Target, an elongation factor G-binding protein C-terminal treble-clef zinc-finger domain-containing protein from Micromonosporaceae: MEPISEAGIRASFVNCSKGEAGRIKLPPDFRDTPWGDLDFYGFVDPSAPQRAVIVVPGGDAGPIGILLRKAESGRAGAGRSSMCQVCLTDHAAGGVSLFTAPLAGAAGRNGNSVGEYLCSDLACSLYLRGKRQPKLRLVRFEETLTVAEKIDRALLKLIAFTARVSRA

Starting design, a 77-residue minibinder: SSLAELIREARDDPAKQRELLRYLFGDSGGSSFRSFFRSTPDEDIEAALRFLKERYGMSEEDVARLLRLAREYKKQQ

Here is the predicted structure of the unmutated complex.
Amino acid sequence: MEPISEAGIRASFVNCSKGEAGRIKLPPDFRDTPWGDLDFYGFVDPSAPQRAVIVVPGGDAGPIGILLRKAESGRAGAGRSSMCQVCLTDHAAGGVSLFTAPLAGAAGRNGNSVGEYLCSDLACSLYLRGKRQPKLRLVRFEETLTVAEKIDRALLKLIAFTARVSRA
Amino acid sequence: SSLAELIREARDDPAKQRELLRYLFGDSGGSSFRSFFRSTPDEDIEAALRFLKERYGMSEEDVARLLRLAREYKKQQ
Repeated sequence: MEPISEAGIRASFVNCSKGEAGRIKLPPDFRDTPWGDLDFYGFVDPSAPQRAVIVVPGGDAGPIGILLRKAESGRAGAGRSSMCQVCLTDHAAGGVSLFTAPLAGAAGRNGNSVGEYLCSDLACSLYLRGKRQPKLRLVRFEETLTVAEKIDRALLKLIAFTARVSRA
Repeated sequence: SSLAELIREARDDPAKQRELLRYLFGDSGGSSFRSFFRSTPDEDIEAALRFLKERYGMSEEDVARLLRLAREYKKQQ
């Protein structure tokens, strides 16, 4: 994806106030973001471990930022491995989290939200490219899809999620 | 992207149209493309395709074709 500035990220949010956008702290390594390896930009706020963000390329409309709540792993686990529902990477316990997004507009103000199970570090693009390895020690049956096909599949799921949030 | 190439090639080539259908709706080792279309409301599918329109160089006709194919797939489930 094309690089996005800090100001661009803060201006991109569809499901929070300007005050909420201003309180988000970017990762300390933001300047080193490998934009060429990303299909979307995701991070957990280093100052607030339950606050997370994804920023999705938006074409002519510009980037679309979504504020997320990262659920604590109170059910982590019991030894459960789990699968990211966007990129389908298998993780050891704690590697997948429930993220919820308030809907944009009046629906979100009324308490409506959507959830998705995602890689806990939101690094789906790196797992898909083999640039980051999950901590799972067990070998699972691997898919026959190419990396490009896996990326296309992940993008469809992610864009449908962001559209649902944005469509109030 | 392999999806973008296939959409363009499928416009005028029946063999590529069949390949596109297998790519989107076929059972390719637990394909989440099939799962995505089955589990996603039609309005969210439409929004996702319109969002991706510029990314993949799709025309309005391409979007309409993919929506029809997705709706037909869901009716058969």

The site centred on a target helix, with hydrophobic Leu156, Ile159 and Ala160 flanked by Glu149 and Asp152 toward one end and Arg164 and Arg167 toward the other. Beside it lay the target's Pro57, Gly58 and Ile64. All structures and outcomes here were computed, and none was measured in a lab.

Each variant was made from the best design so far, the incumbent, and compared with it. Residues belong to the binder unless identified as the target's.

## Variant 1: positions 2 and 49

The sequence containing p.Ser2Asn and p.Leu49Asp was predicted to bind far more loosely. Ser2, near the N-terminus, had grazed target Glu149, and Leu49, in helix 4, had grazed target Leu156. No reliable pose emerged. Placing a charge beside a hydrophobic surface was plausibly costly, though the mutations were not separated.

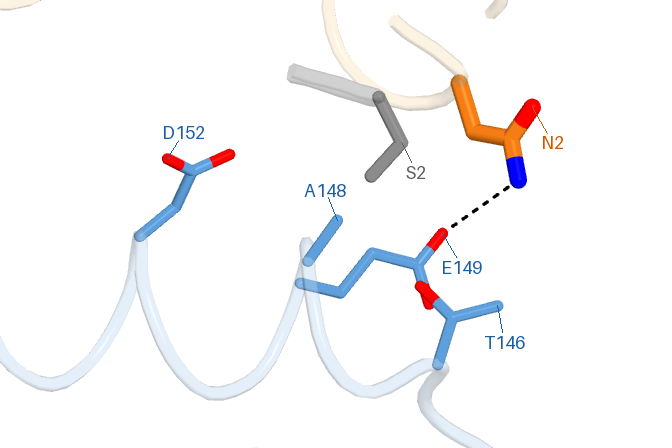
The p.Ser2Asn site near target Glu149 and Asp152, with the old side chain gray, the new one orange and target residues blue. Only one of the repeated predictions is pictured each time, with dashes for its possible hydrogen bonds; a bond that most other predictions lack is treated as absent in the text.

## Variant 2: positions 44 and 51

Compared with the incumbent, p.Asp44Arg with p.Phe51Ala was predicted to reduce affinity sharply. In helix 4, Asp44 had formed a salt bridge with target Arg167, and Phe51 had rested on target Pro57, Gly58, Ile64 and Ile159. The variant could not be placed with confidence. Pointing an arginine at arginines may have hurt, as may removing the ring.

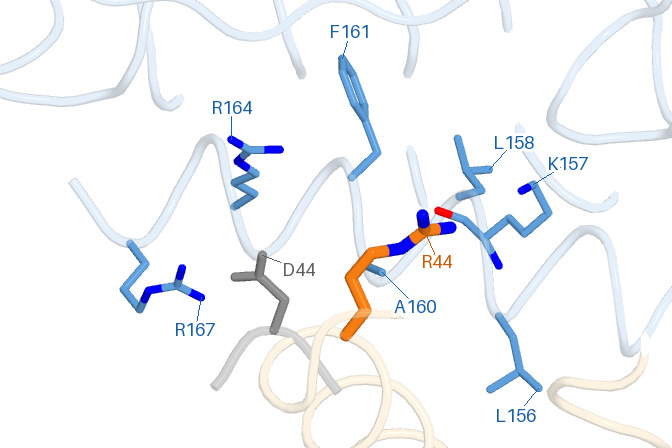
The p.Asp44Arg variant laid onto the earlier pose, near target Arg164 and Arg167.

## Variant 3: positions 2, 32 and 75

The binder with p.Ser2Asn, p.Ser32Gly and p.Lys75Ala was a comparable hit in the prediction and did not displace the incumbent. Asn2 packed against target Glu149, loop residue 32 lost a faint touch on target Arg153, and position 75 in helix 5 stayed off the interface. Tolerance of Asn2 here pointed to Asp49 as the likelier problem in variant 1.

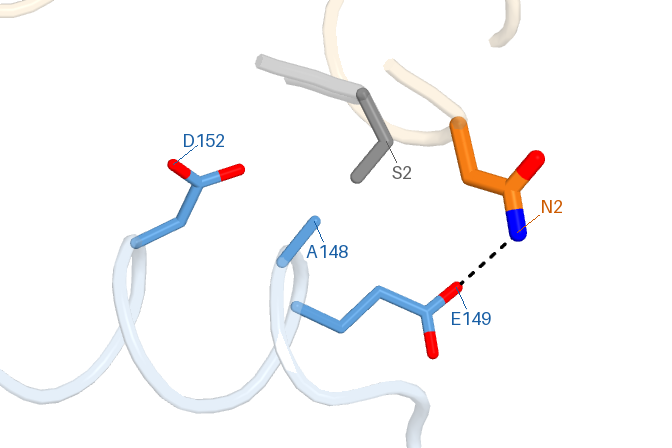
The p.Ser2Asn site beside target Ala148, Glu149 and Asp152.

## Variant 4: positions 21 and 51

For p.Leu21Arg with p.Phe51Asn, the computed verdict was an improved binder, and both were carried forward. Position 21, in helix 2, had no lasting target contact either way. Asn51 gave up the ring's contact with target Ile64, kept Gly58 and Ile159, and hydrogen-bonded to the backbone of target Pro57. A small amide may have suited this exposed backbone, although Arg21 could have contributed indirectly.

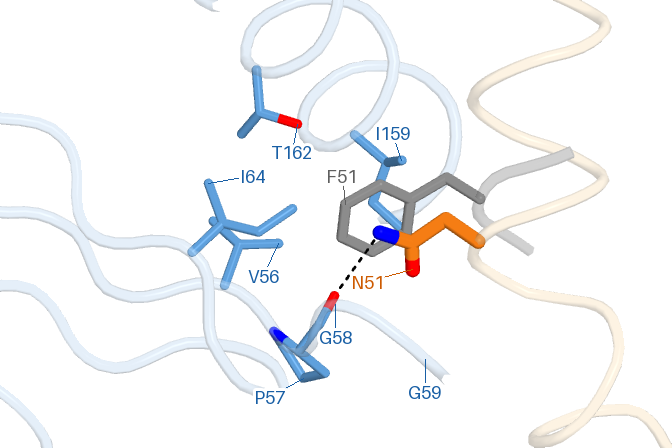
The p.Phe51Asn site among target Pro57, Gly58, Ile64 and Ile159.

## Variant 5: position 23

With p.Tyr23Lys, predicted binding improved greatly, making this the incumbent. Tyr23, in helix 2, had packed on target Glu149 and hydrogen-bonded to target Asp152. Lys23 still lay against Glu149 but added a salt bridge to it, a likely source of the gain.

Nearby, Phe33 reached target Glu149, the Ser32 backbone hydrogen-bonded to target Arg153, and Ser35 to target Lys157. Asn51 lost its backbone hydrogen bond, so that bond was apparently dispensable.

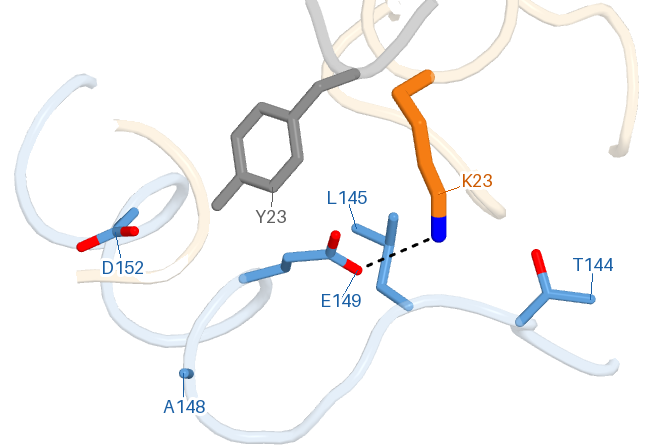
The p.Tyr23Lys site near target Leu145, Glu149 and Asp152.

## Variant 6: positions 15 and 51

The variant carrying p.Ala15Glu and p.Asn51Phe was predicted to associate less readily than the incumbent. Position 15, in helix 2, remained away from the target. The restored ring regained target Pro57 and Ile64, but the hydrogen bonds from Ser32 and Ser35 disappeared. Extra local packing seemed to come at a price elsewhere.

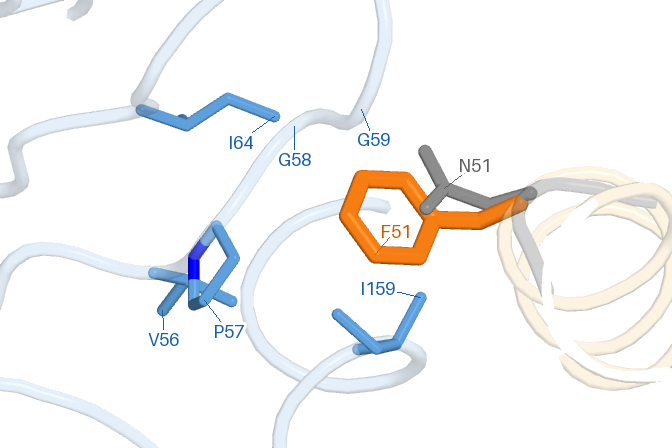
The p.Asn51Phe site among target Pro57, Gly58, Ile64 and Ile159.

## Variant 7: position 44

The sequence containing p.Asp44Tyr bound much more loosely in the model. In the incumbent, Asp44 packed on target Ala160 and paired with target Arg164. Tyrosine, bulky and neutral, could not make that salt bridge, which may explain why no dependable pose was found.

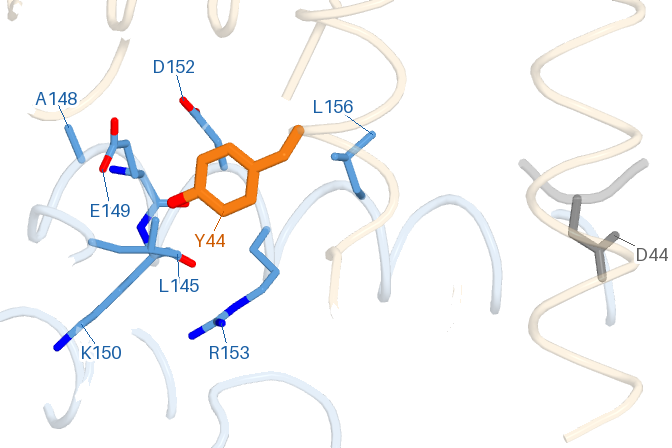
The p.Asp44Tyr variant laid onto the earlier pose, with target Glu149, Asp152, Arg153 and Leu156.

## Variant 8: positions 23, 35 and 49

Together, p.Lys23Arg, p.Ser35Glu and p.Leu49Ile were predicted to reduce affinity greatly. The pose shifted and all three positions lost touch with the target, erasing the salt bridge to target Glu149, the helix 3 hydrogen bond to target Lys157 and the light contact with target Leu156. Arg23 and Glu35 looked complementary in charge to their former partners, but that did not ensure a fit. No single mutation could be blamed.

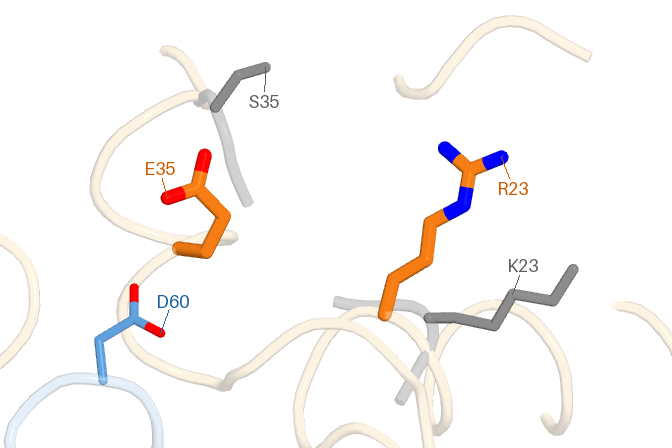
The p.Lys23Arg and p.Ser35Glu sites, with the old binder laid onto the new pose and target Asp60 drawn.

## Variant 9: positions 36 and 56

The binder with p.Phe36Met and p.Tyr56Glu was a far weaker predicted hit. Met36, in helix 3, kept the ring's contacts with target Leu156 and Lys157. At position 56 in helix 4, tyrosine had packed on target Asp152, whereas glutamate made no lasting contact, perhaps through charge repulsion. Leu52 also slipped off target Ile159.

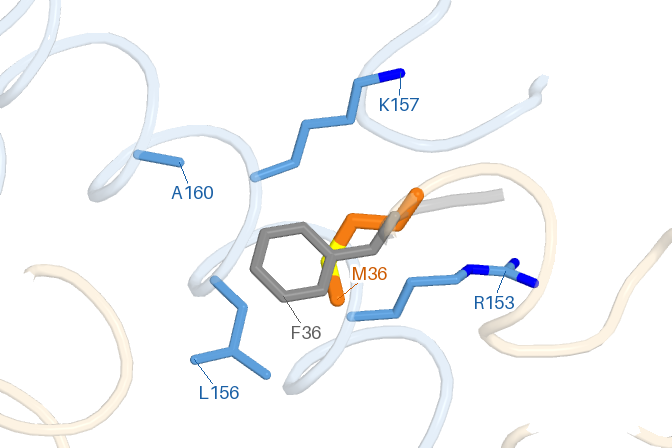
The p.Phe36Met site beside target Leu156 and Lys157.

## Variant 10: positions 36 and 52

For p.Phe36Trp with p.Leu52Val, the modelled verdict was a badly impaired binder. Trp36 extended its packing to target Ala160, but the shorter Val52, in helix 4, only brushed target Leu156 and Ile159, where leucine had sat firmly. The Ser32 bond to target Arg153 also went. Lost reach at 52 or excess bulk at 36 could have been responsible.

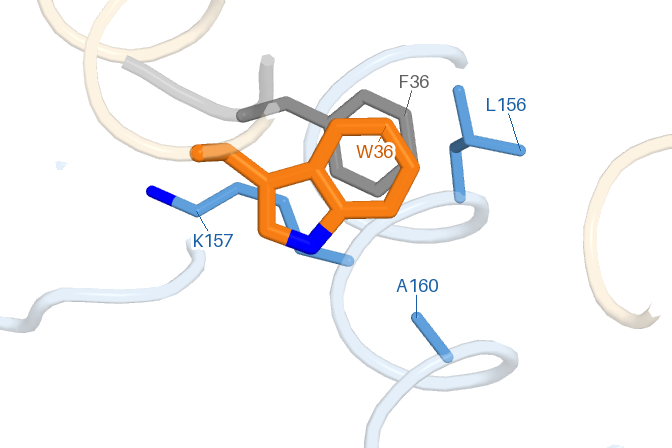
The p.Phe36Trp site over target Leu156, Lys157 and Ala160.

## Variant 11: position 51

With p.Asn51Phe alone, predicted binding weakened sharply. The pose shifted: whereas asparagine had touched target Gly58 and Ile159, the ring lay on target Ile64, Ile159, Thr162 and Ala163. Ser1 and Leu3 lost their hold on target Asp152. This isolated a preference for asparagine in this background, though the contacts did not explain why variant 6 suffered less.

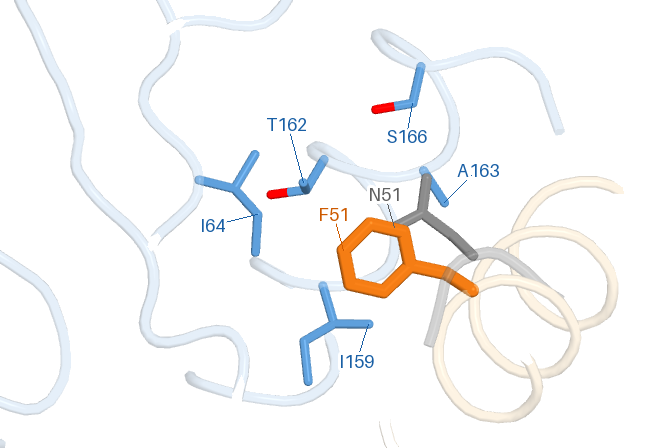
The p.Asn51Phe site by target Ile64, Ile159, Thr162 and Ala163, with the old binder laid onto the new pose.

## Variant 12: position 44

The p.Asp44His variant was predicted to associate far less readily, and yielded no trustworthy pose. Histidine is smaller than tyrosine but likewise lacks the negative charge that paired with target Arg164, strengthening the inference that this position needed an acid.

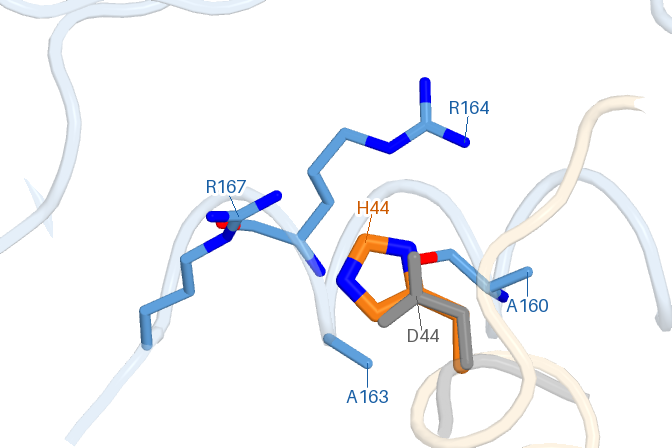
The p.Asp44His variant laid onto the earlier pose, near target Arg164 and Arg167.

## Variant 13: positions 3, 6 and 32

The sequence containing p.Leu3Gln, p.Leu6Tyr and p.Ser32Ala was expected to bind far more loosely. In helix 1, Leu3 had held target Asp152 through packing and a backbone hydrogen bond, while Leu6 had grazed target Glu149. The binder adopted a different pose in which neither replacement engaged. Ala32 packed on target Glu149 instead of bonding to Arg153. Replacing the leucines may have unsettled helix 1.

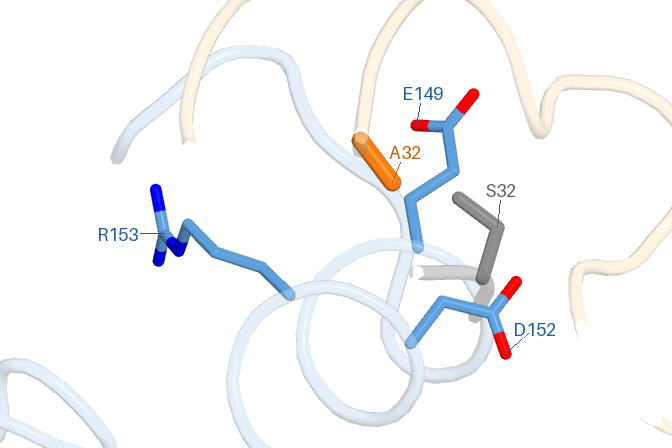
The p.Ser32Ala site near target Glu149, Asp152 and Arg153, with the old binder laid onto the new pose.

## Variant 14: position 48

Compared with the incumbent, p.Ala48Ile was predicted to reduce affinity severely. Ala48, in helix 4, had nestled against target Leu156, Ile159 and Ala160. Isoleucine lost Leu156 despite being larger, and the Ser32 and Ser35 hydrogen bonds vanished. The branched side chain probably propped the helices apart.

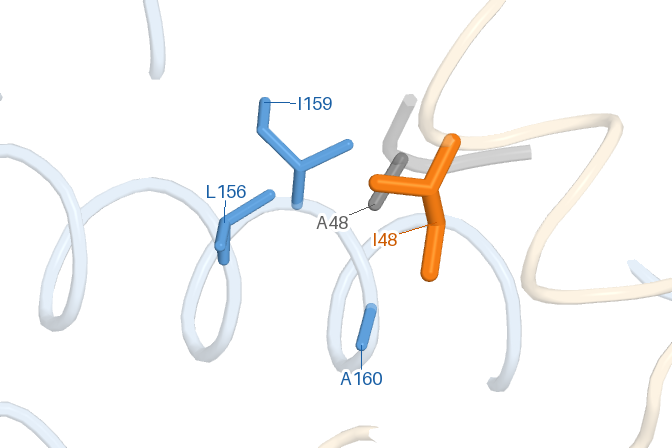
The p.Ala48Ile site against target Leu156, Ile159 and Ala160.

## Variant 15: positions 3, 28 and 49

The binder with p.Leu3Ile, p.Ser28Asn and p.Leu49Phe was a stronger predicted hit, and all three entered the incumbent. Ile3 preserved leucine's contacts with target Asp152, although Ser1 lost its hydrogen bond there. Loop position 28 had no lasting target contact before or after. Phe49 packed against target Leu156, which leucine had only skimmed. That fuller hydrophobic contact was a plausible explanation, but was never tested alone.

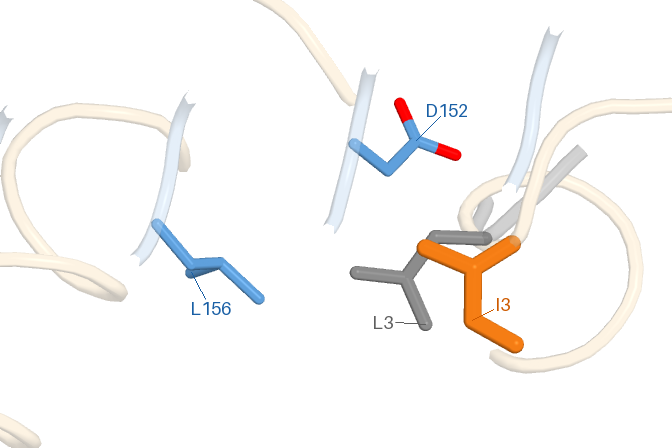
The p.Leu3Ile site beside target Asp152 and Leu156.

## Variant 16: positions 31 and 73

For p.Ser31Glu with p.Tyr73Phe, the computed verdict was a heavily impaired binder. Loop residue Ser31 had hydrogen-bonded to the backbone of target Thr144. Glu31 instead packed on target Leu88 and bonded to target Arg153 through its own backbone, while Gly30 and Ser32 lost their bonds to that arginine. Position 73, in helix 5, stayed clear of the target, so a rearranged loop seemed the likelier cause.

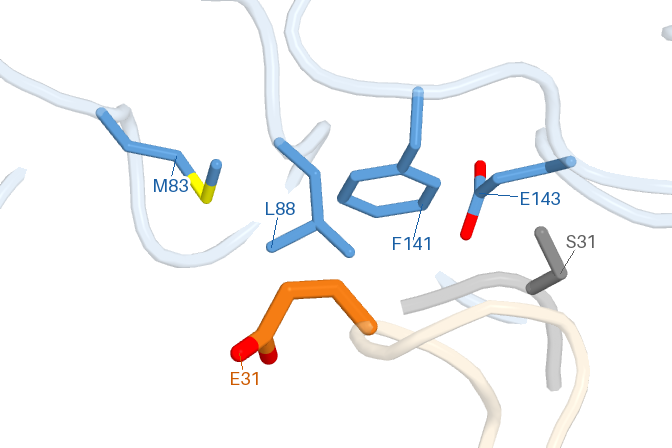
The p.Ser31Glu site near target Leu88 and Glu143, with the old binder laid onto the new pose.

## Variant 17: positions 30 and 44

With p.Gly30Ser and p.Asp44Glu, modelled binding weakened greatly. Ser30 lacked the backbone hydrogen bond that glycine had made to target Arg153, perhaps because the loop needed glycine's flexibility. Glu44 kept a salt bridge, but with target Arg164 rather than Arg167, the partner in this incumbent, and it lost contact with target Ala160. Keeping the charge did not protect this pair of mutations.

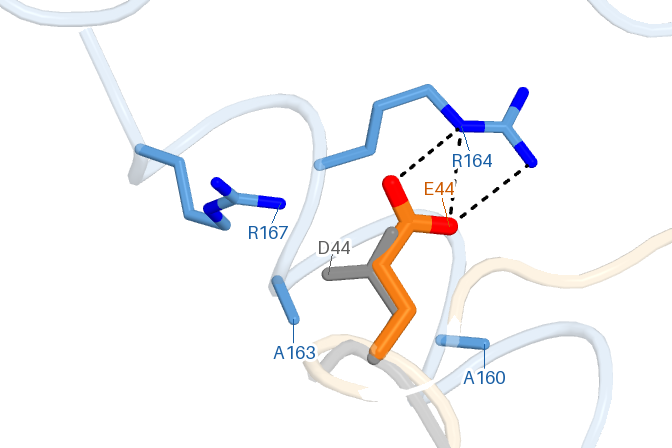
The p.Asp44Glu site near target Ala160, Arg164 and Arg167.

## Variant 18: positions 48 and 55

The variant carrying p.Ala48Gly and p.Arg55Leu was predicted to associate much less readily. Without a methyl group, Gly48 only grazed target Leu156, Ile159 and Ala160. In the same helix, Leu55 packed on target Pro57 and Gly59, where arginine had brushed Pro57 and Leu155. Gly30 and Ser32 again let go of target Arg153. Glycine may have both left a gap and loosened helix 4, though Leu55 could have shared the blame.

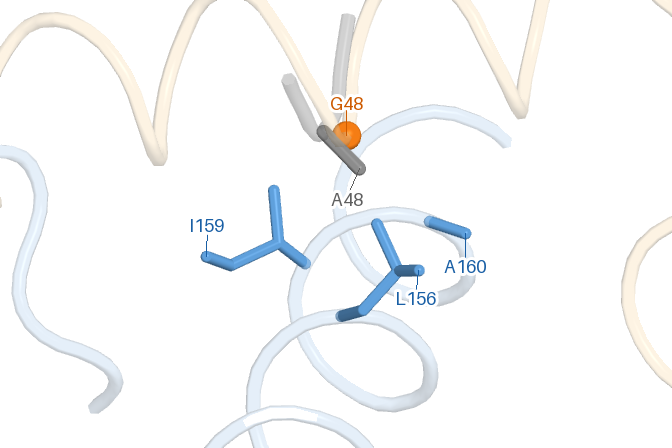
The p.Ala48Gly site against target Leu156, Ile159 and Ala160.

## The resulting design

The best design overall was variant 15: SSIAELIREARDDPAKQRELRRKLFGDNGGSSFRSFFRSTPDEDIEAAFRNLKERYGMSEEDVARLLRLAREYKKQQ

It carried p.Leu3Ile, p.Leu21Arg, p.Tyr23Lys, p.Ser28Asn, p.Leu49Phe and p.Phe51Asn. Its predicted binding was far better than the starting design's, and its interface was modelled with confidence.

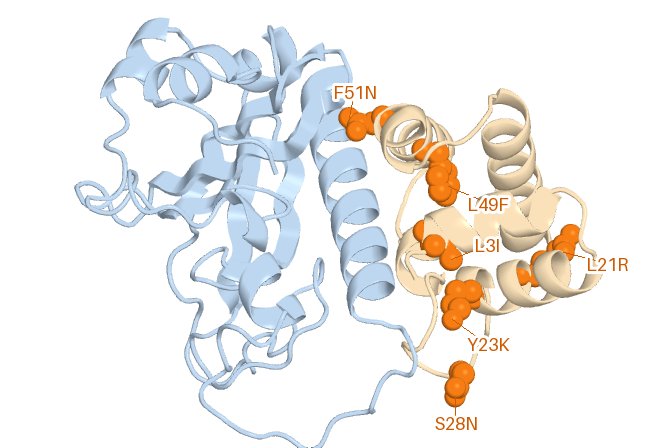
The final complex, with the target pale blue, the binder pale orange and side chains that differ from the start as orange spheres.

## What this target wants

The predictions favored closely fitted hydrophobic cover over target Leu156, Ile159 and Ala160, supplied by Phe33, Phe36, Ala48, Phe49 and Leu52. Alanine appeared the right size at 48, and variants with a shorter side chain at 52 or a charge at 49 fared badly. Near target Gly58, asparagine at 51 was preferred to phenylalanine.

They also favored opposite charges at either end of that patch: Lys23 against target Glu149, and Asp44, alongside Glu43, against target Arg164 and Arg167. Every variant that replaced Asp44 fared much worse.

Finally, they favored keeping Ile3 and Tyr56 on target Asp152, and small residues at 30 to 32 and 35 to hydrogen-bond with target Thr144, Arg153 and Lys157. The changes to avoid were bulk at 48, loss of the acid at 44, and mutations that bought a local contact while disrupting these hydrogen bonds.